Substitutions in a nanobody designed against a DUF4177 domain-containing protein

The nanobody covers a surface of the target, a DUF4177 domain-containing protein from Bacillota, where a strand, a helix and nearby loops meet. The patch mixes aromatic and aliphatic side chains with acidic ones. All structures and binding outcomes here are predictions, unsupported by any affinity measurement.

Target sequence: MAKRYKYESFTCINYDDMMETYNQMYAEDYQLIGYRLFKSSELYQKAVLTLYPRRKGVKKDGKGARSG

Starting nanobody (VHH): QVQLVESGGGLVQAGGSLRLSCAASGSITGHNAFGWYRQAPGKERELVAAISSNGFTAYADSVKGRFTISRDNAKNTVYLQMNSLKPEDTAVYYCNFTMYIFTGGEFEKNDYWGKGTPVTVSS

Computed backbone of the complex, before any changes:
């Protein structure tokens, strides 16, 4: 398998926070292949994203998902 | 390098209010979060409120409805509005800032702490 996955890890509050981070920081250049959420404390989770580089086939005119 | 400057602690009567501030300075990148922790004498430190760079918040059950965390991303400052204070809220309150940095194929968690600001709630 010659693919180059990118793995990103960060602290987040919940799933929606994780997805907003993906949409703002990674979604333009990376497809989200999978994710894991782990409880890291009483109020925090650790997100681990599996990302794959996008091919340039579609240009987006819209904004990130934050305006949702 | 991130430096944290806390303010707003003090002595207050039960039922009163205080507002804590924590300003972060330095190079801030990526997904990050502020948290307010507290530690009373003889007790373990507990996280009471957290806010992410995306604005999502979480609160410990003991402070829900009384405490509000907010942040000003332009100033990199977090606030904790503490209303309806009780003697049980007496503690040293610590600002925490967490930032993840990707370096050379490895993630580095950078975790920064303020010196703490004491809050005393008298009955």
């Amino acid at each position: 398998m010659a693919k180059r996955y990118k793995y990103e890890s960060f602290t987040c509050i919940n799933y929606d926070d994780m997805m907003e981070t993906y949409n703002q920081m990674y979604a333009e250049d990376y497809q989200l292949i999978g994710y894991r959420l782990f409880k890291s404390s009483e109020l925090y989770q650790k997100a681990v994203l599996t990302l794959y580089p996008r091919r340039k086939g579609v240009k987006k005119d819209g904004k990130g998902a934050r305006s949702g | 390098q991130v430096q944290l400057v806390e303010s707003g602690g003090g002595l207050v009567q039960a039922g009163g209010s205080l507002r804590l501030s924590c300003a972060a300075s330095g190079s801030i990148t990526g997904h990050n979060a502020f948290g307010w922790y507290r530690q009373a004498p003889g007790k373990e430190r507990e996280l009471v409120a957290a806010i992410s760079s995306n604005g999502f918040t979480a609160y410990a059950d003991s402070v829900k409805g009384r405490f509000t965390i907010s942040r000003d991303n332009a100033k990199n400052t977090v606030y904790l509005q503490m209303n309806s204070l009780k003697p049980e809220d007496t503690a040293v309150y610590y600002c925490n800032f967490t930032m993840y940095i990707f370096t050379g194929g490895e993630f580095e968690k950078n975790d920064y702490w303020g010196k703490g600001t004491p809050v005393t709630v008298s009955s």

Numbering is sequential along each chain and follows no antibody scheme. Substitutions are always in the binder, whose recognition loops are CDR1, CDR2 and CDR3. Each design is made from and compared with the baseline, the best design so far.

With A33W+F107W, predicted affinity goes down. In the baseline, Ala33 of CDR1 rests against target Tyr44, and Phe107 of CDR3 against target Glu8 and Ser9. The variant cannot be placed reliably. Tryptophan may be too bulky at either site, but the two effects cannot be separated.

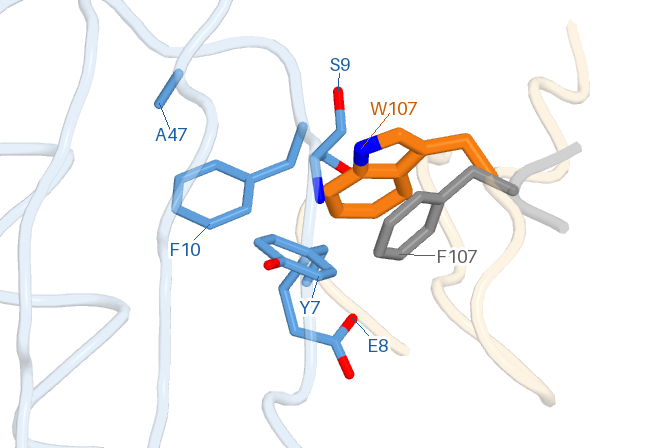
F107W, with the variant laid onto the earlier pose, shows the old side chain in gray, the new in orange, and target residues including Glu8, Ser9 and Phe10 in blue. Here and below, any dashes link polar atoms that lie close in one sampled model; the discussion ignores those that don't recur across predictions.

The CDR2 change A58E+Y59L is predicted to be strongly destabilizing for binding. Ala58 lies against target Ile13 and Leu43, while Tyr59 only grazes Leu43. No dependable pose emerges. Burying a carboxylate between hydrophobic residues is a plausible cost, although Y59L may contribute.

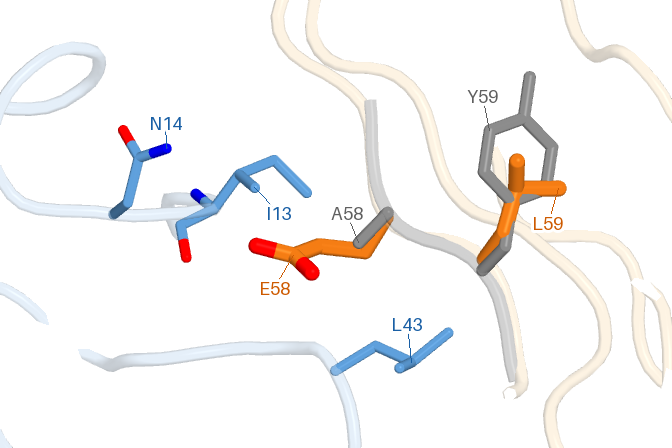
A58E+Y59L is laid onto the earlier pose beside target Ile13, Asn14 and Leu43.

T98L probably improves binding, according to the prediction. Thr98 in CDR3 has no persistent target contact, whereas leucine reaches target Tyr44. A longer, nonpolar side chain likely suits that aromatic ring. This design becomes the baseline.

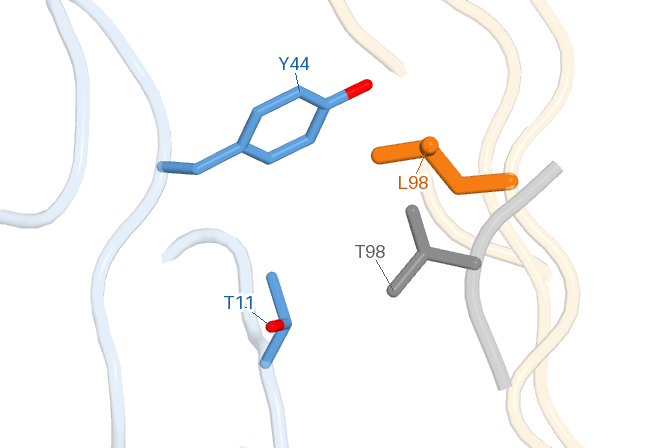
T98L is shown with target Thr11 and Tyr44.

With N54G, computed affinity falls. Asn54 in CDR2 hydrogen-bonds to Asp17 and Thr21 of the target helix and leans on its Glu20. Glycine keeps none of these contacts, and a new bond from binder Tyr100 to the target Thr11 backbone apparently fails to compensate.

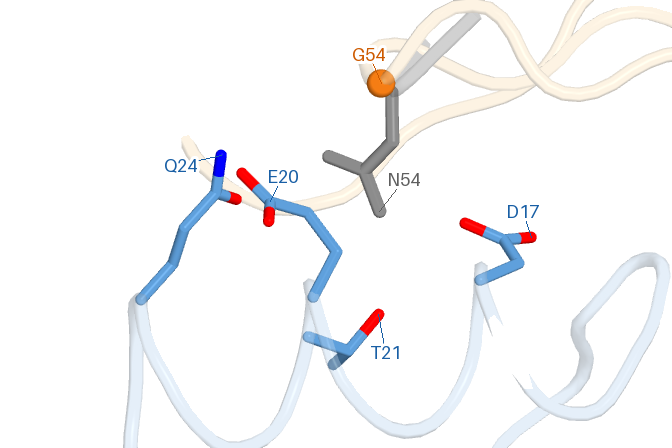
N54G is shown with target Asp17, Glu20, Thr21 and Gln24.

S52R+G105T is modelled as strongly destabilizing for binding. Ser52 in CDR2 hydrogen-bonds to target Asp17, and Gly105 in CDR3 just brushes target Glu8. The variant's placement is uncertain. Arginine complements aspartate in charge but may not fit where serine does; the threonine's share is unknown.

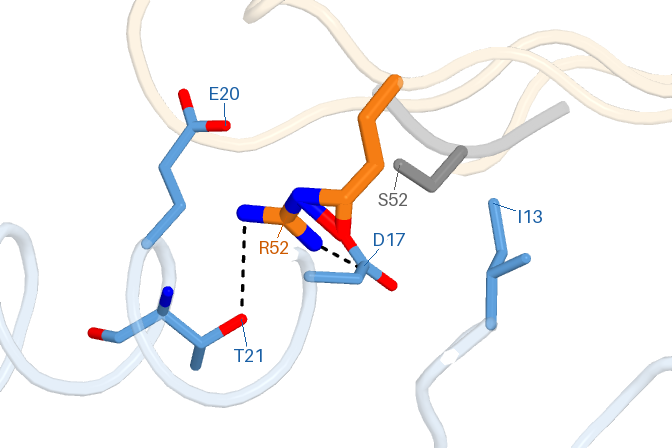
S52R appears with target Ile13, Asp17, Glu20 and Thr21.

L98F is expected to impair binding severely. Leu98 sits against target Tyr44, but phenylalanine yields no trustworthy complex. Since leucine outperforms both threonine and phenylalanine, the site seems to reward nonpolar reach without accommodating a rigid ring.

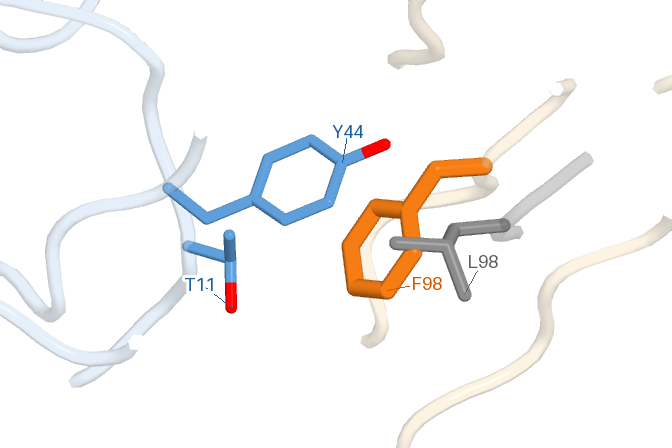
L98F appears with target Thr11 and Tyr44.

With F34W, predicted affinity is about flat. Either ring at this CDR1 position makes only marginal contact with target Tyr44, which may explain the tolerance. Binder His31 gains contact with target Phe10 without evident benefit, and the substitution is not kept.

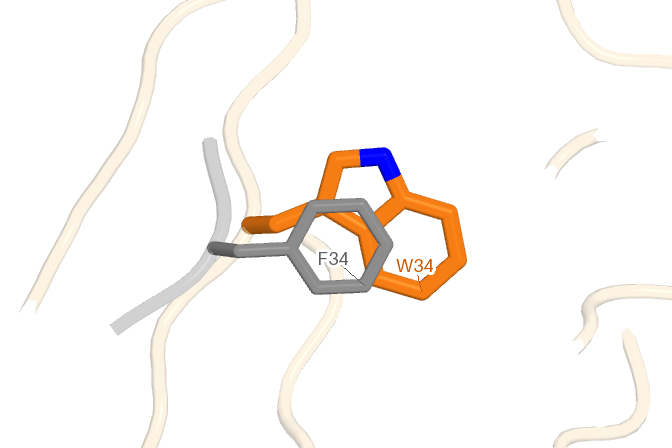
F34W is shown with no target residue near enough to draw.

The change F56G is computed to be strongly destabilizing for binding. Phe56 in CDR2 covers target Ile13, Asp16 and Asp17, and the glycine variant has no reliable pose. Removing the ring probably sacrifices packing across the target's loop and helix.

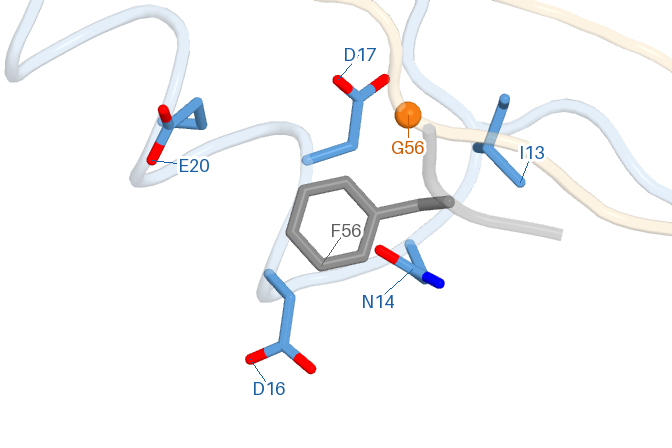
F56G is shown with target residues including Ile13, Asp16 and Asp17.

F56S probably impairs binding severely, as modelled, and again leaves the pose unresolved. Serine lacks glycine's unusual flexibility yet also fares badly, so the likelier common cause is loss of the ring against target Ile13, Asp16 and Asp17.

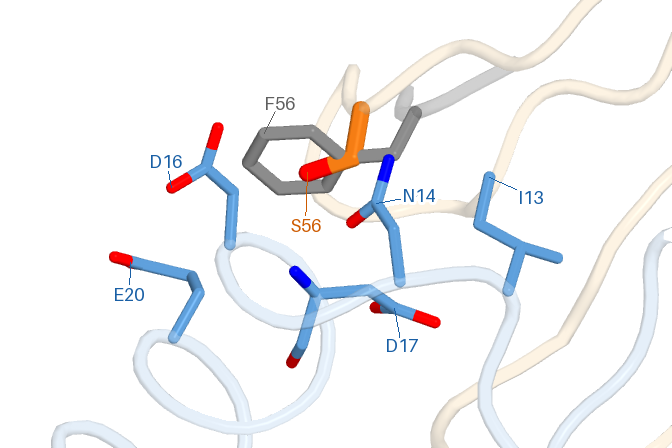
F56S is shown with target residues including Ile13, Asp16 and Asp17.

With T57E+F107D, predicted affinity drops. Position 57 in CDR2 stays peripheral: threonine skims target Ile13 and Asn14, glutamate only Ile13. Phe107, which in this baseline lies on target Phe10 and Met25, gives way to an aspartate without lasting contact. Lost hydrophobic packing and added negative charge near an acidic surface could both matter.

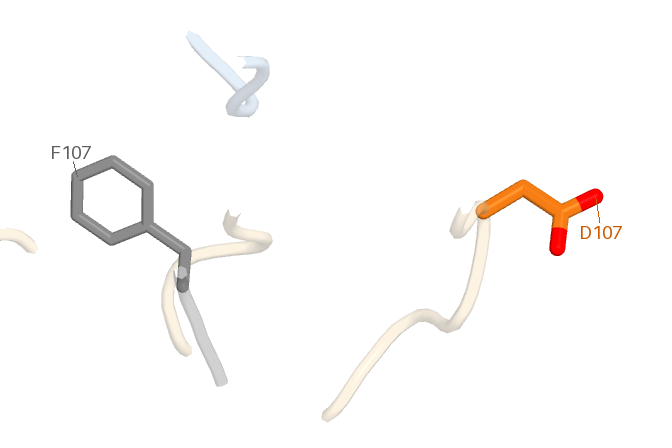
F107D is shown with the old binder laid onto the new pose and no target residue near enough to draw.

F34W+N54K is predicted to be destabilizing for binding. Position 34 still scarcely meets target Tyr44. Lys54 retains contact with target Glu20 but loses asparagine's hydrogen bonds to Asp17 and Thr21. Binder Ser52, Phe56 and Leu98 also disengage from target Asp17, Ile13 and Tyr44, respectively, while binder Ala50 gains target Ile13 and Tyr100 gains bonds to target Thr11 and Gln24. Because F34W alone is neutral, lysine is the likely cause.

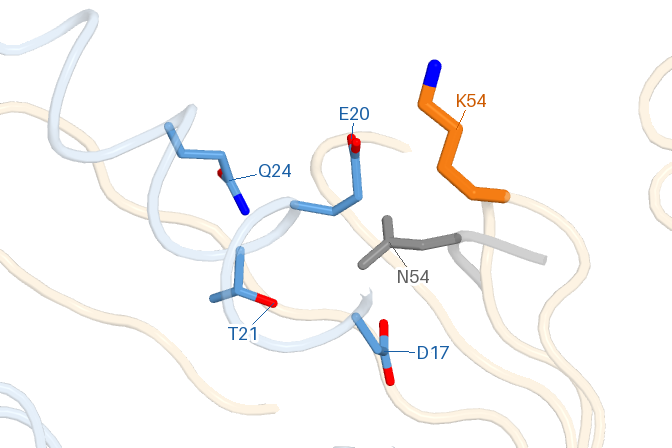
N54K appears with target Asp17, Glu20, Thr21 and Gln24.

H31I is expected to improve binding. His31 in CDR1 contacts target Thr21 alone, whereas isoleucine also engages Phe10 and Met25. A branched hydrocarbon seems better matched to this largely nonpolar patch between strand and helix. H31I joins T98L in the baseline.

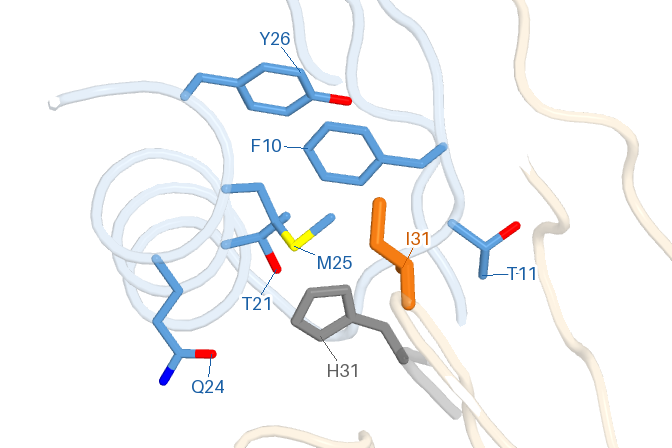
H31I appears with target residues including Phe10, Thr21 and Met25.

With Y100I, computed affinity goes down. Tyr100 in CDR3 lies against target Phe10 and Thr11 and hydrogen-bonds to both the side chain and backbone of Thr11. Isoleucine preserves the packing but not the bonds, a likely reason for the decline. Binder Ile31 also loses target Phe10, although Asn54 gains a bond to target Gln24.

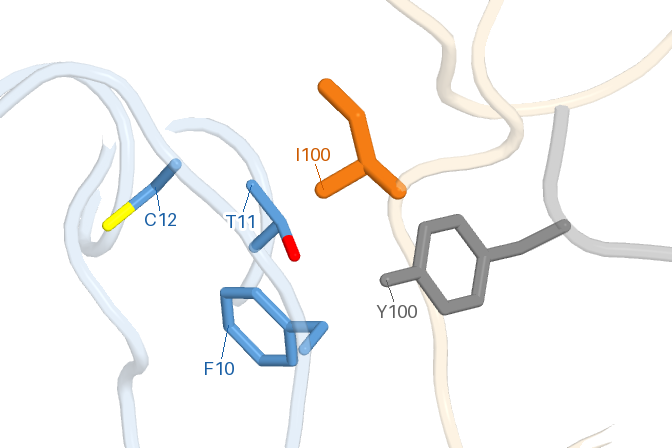
Y100I is shown with the old binder laid onto the new pose, beside target Phe10, Thr11 and Cys12.

The change A33V+F56R is modelled as strongly destabilizing for binding. In the baseline, Ala33 meets target Tyr44, and Phe56 spans target Ile13, Asp16, Asp17 and Glu20. No credible pose results, despite the acidic partners available to arginine. This fits the other losses of the ring at 56, though valine's effect is not isolated.

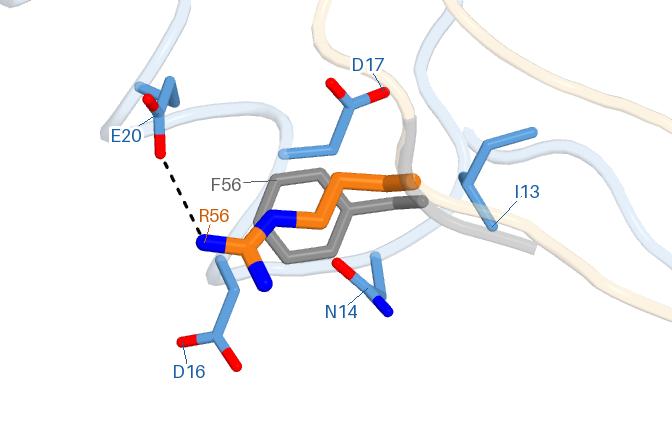
F56R is shown with target residues including Ile13, Asp16, Asp17 and Glu20.

F56Y probably makes little difference to predicted binding. Tyrosine preserves phenylalanine's contacts and adds a hydrogen bond to target Glu20. The ring appears to be what matters, and the extra bond may merely replace bonds to water. The baseline keeps Phe56.

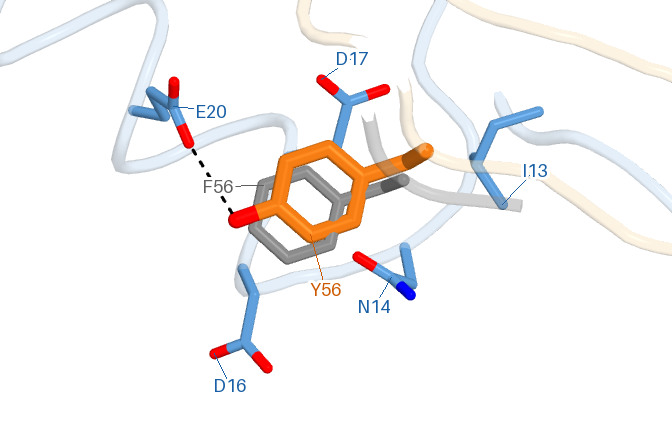
F56Y is shown with target residues including Ile13, Asp16, Asp17 and Glu20.

With Y100L, predicted affinity declines. Leucine keeps target Phe10 but gives up tyrosine's packing and hydrogen bonds with Thr11. Binder Ile31 again loses target Phe10, while binder Asn54 bonds to target Gln24 and Phe102 reaches target Met25. Both aliphatic replacements suggest that hydrophobicity alone is insufficient here.

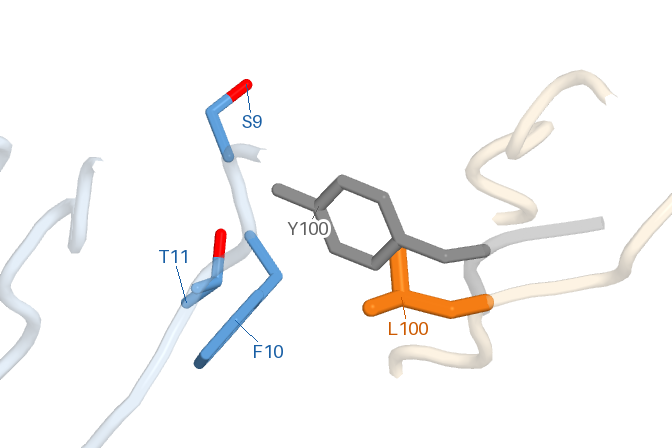
Y100L appears with target Ser9, Phe10 and Thr11.

S52G is computed to be strongly destabilizing for binding. It removes the hydroxyl that bonds to target Asp17, and the complex can no longer be modelled with confidence. That bond may anchor CDR2, although glycine could also loosen the loop.

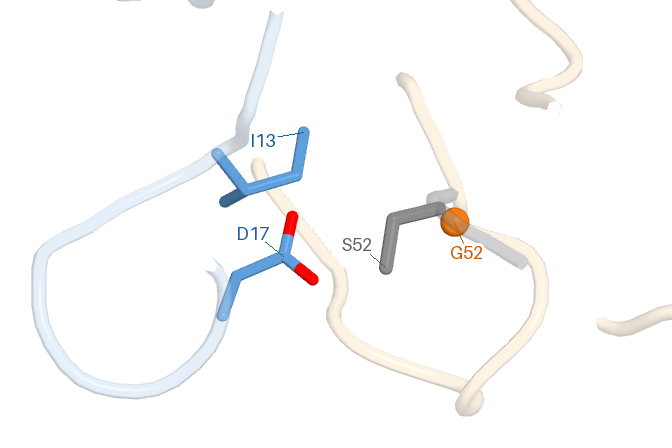
S52G is laid onto the earlier pose beside target Ile13 and Asp17.

A33L+F107L is expected to improve binding. Where Ala33 meets only target Tyr44, leucine also reaches Thr11, Cys12 and Ile13. Position 107 shifts from target Tyr26, its partner in this baseline, to Glu8, and binder Ala58 regains target Ile13. Fuller packing at 33 is a plausible explanation, but neither substitution is tested alone. Both are carried forward.

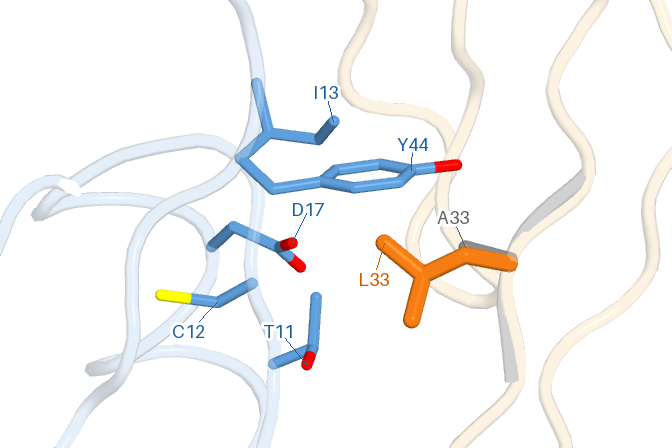
A33L appears with target residues including Thr11, Cys12, Ile13 and Tyr44.

The best design overall is H31I+A33L+T98L+F107L. It is predicted to bind far better than the starting nanobody, and its interface is modelled with confidence.

Final sequence: QVQLVESGGGLVQAGGSLRLSCAASGSITGINLFGWYRQAPGKERELVAAISSNGFTAYADSVKGRFTISRDNAKNTVYLQMNSLKPEDTAVYYCNFLMYIFTGGELEKNDYWGKGTPVTVSS

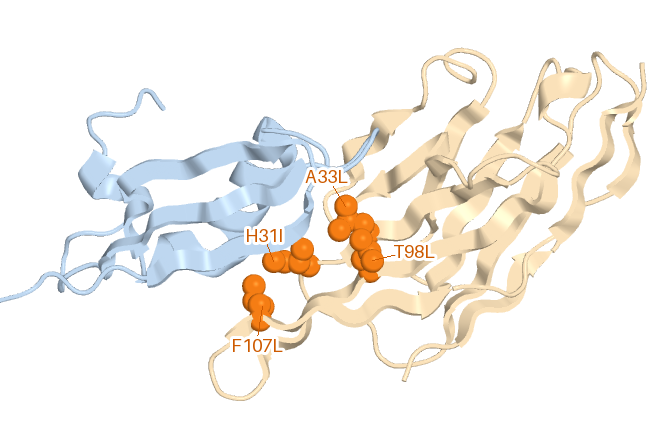
The whole final complex shows the target in pale blue, the binder in pale orange, and side chains that differ from the start as orange spheres.

Against this target, the predictions favor medium-sized aliphatic side chains on the nonpolar patches: binder Ile31 against target Phe10, Thr21 and Met25, and Leu98 against target Thr11 and Tyr44. Leu33, contacting target Thr11 through Ile13 and Tyr44, is favored in combination with Leu107. Binder Leu47, Ala50 and Ala58 complete the packing around target Leu43 and Tyr44, though none is varied alone.

The predictions also favor compact hydrogen-bonding residues facing the target helix, with binder Ser52 on Asp17 and Asn54 on Asp17 and Thr21. Binder position 56 does best with phenylalanine or tyrosine, and position 100 with a tyrosine that both packs and bonds to target Thr11. They disfavor stripping away these side chains or placing phenylalanine at 98. On the less direct evidence of paired substitutions, they also disfavor acidic residues at 58 or 107, and long basic residues in CDR2, even though the facing helix is acidic.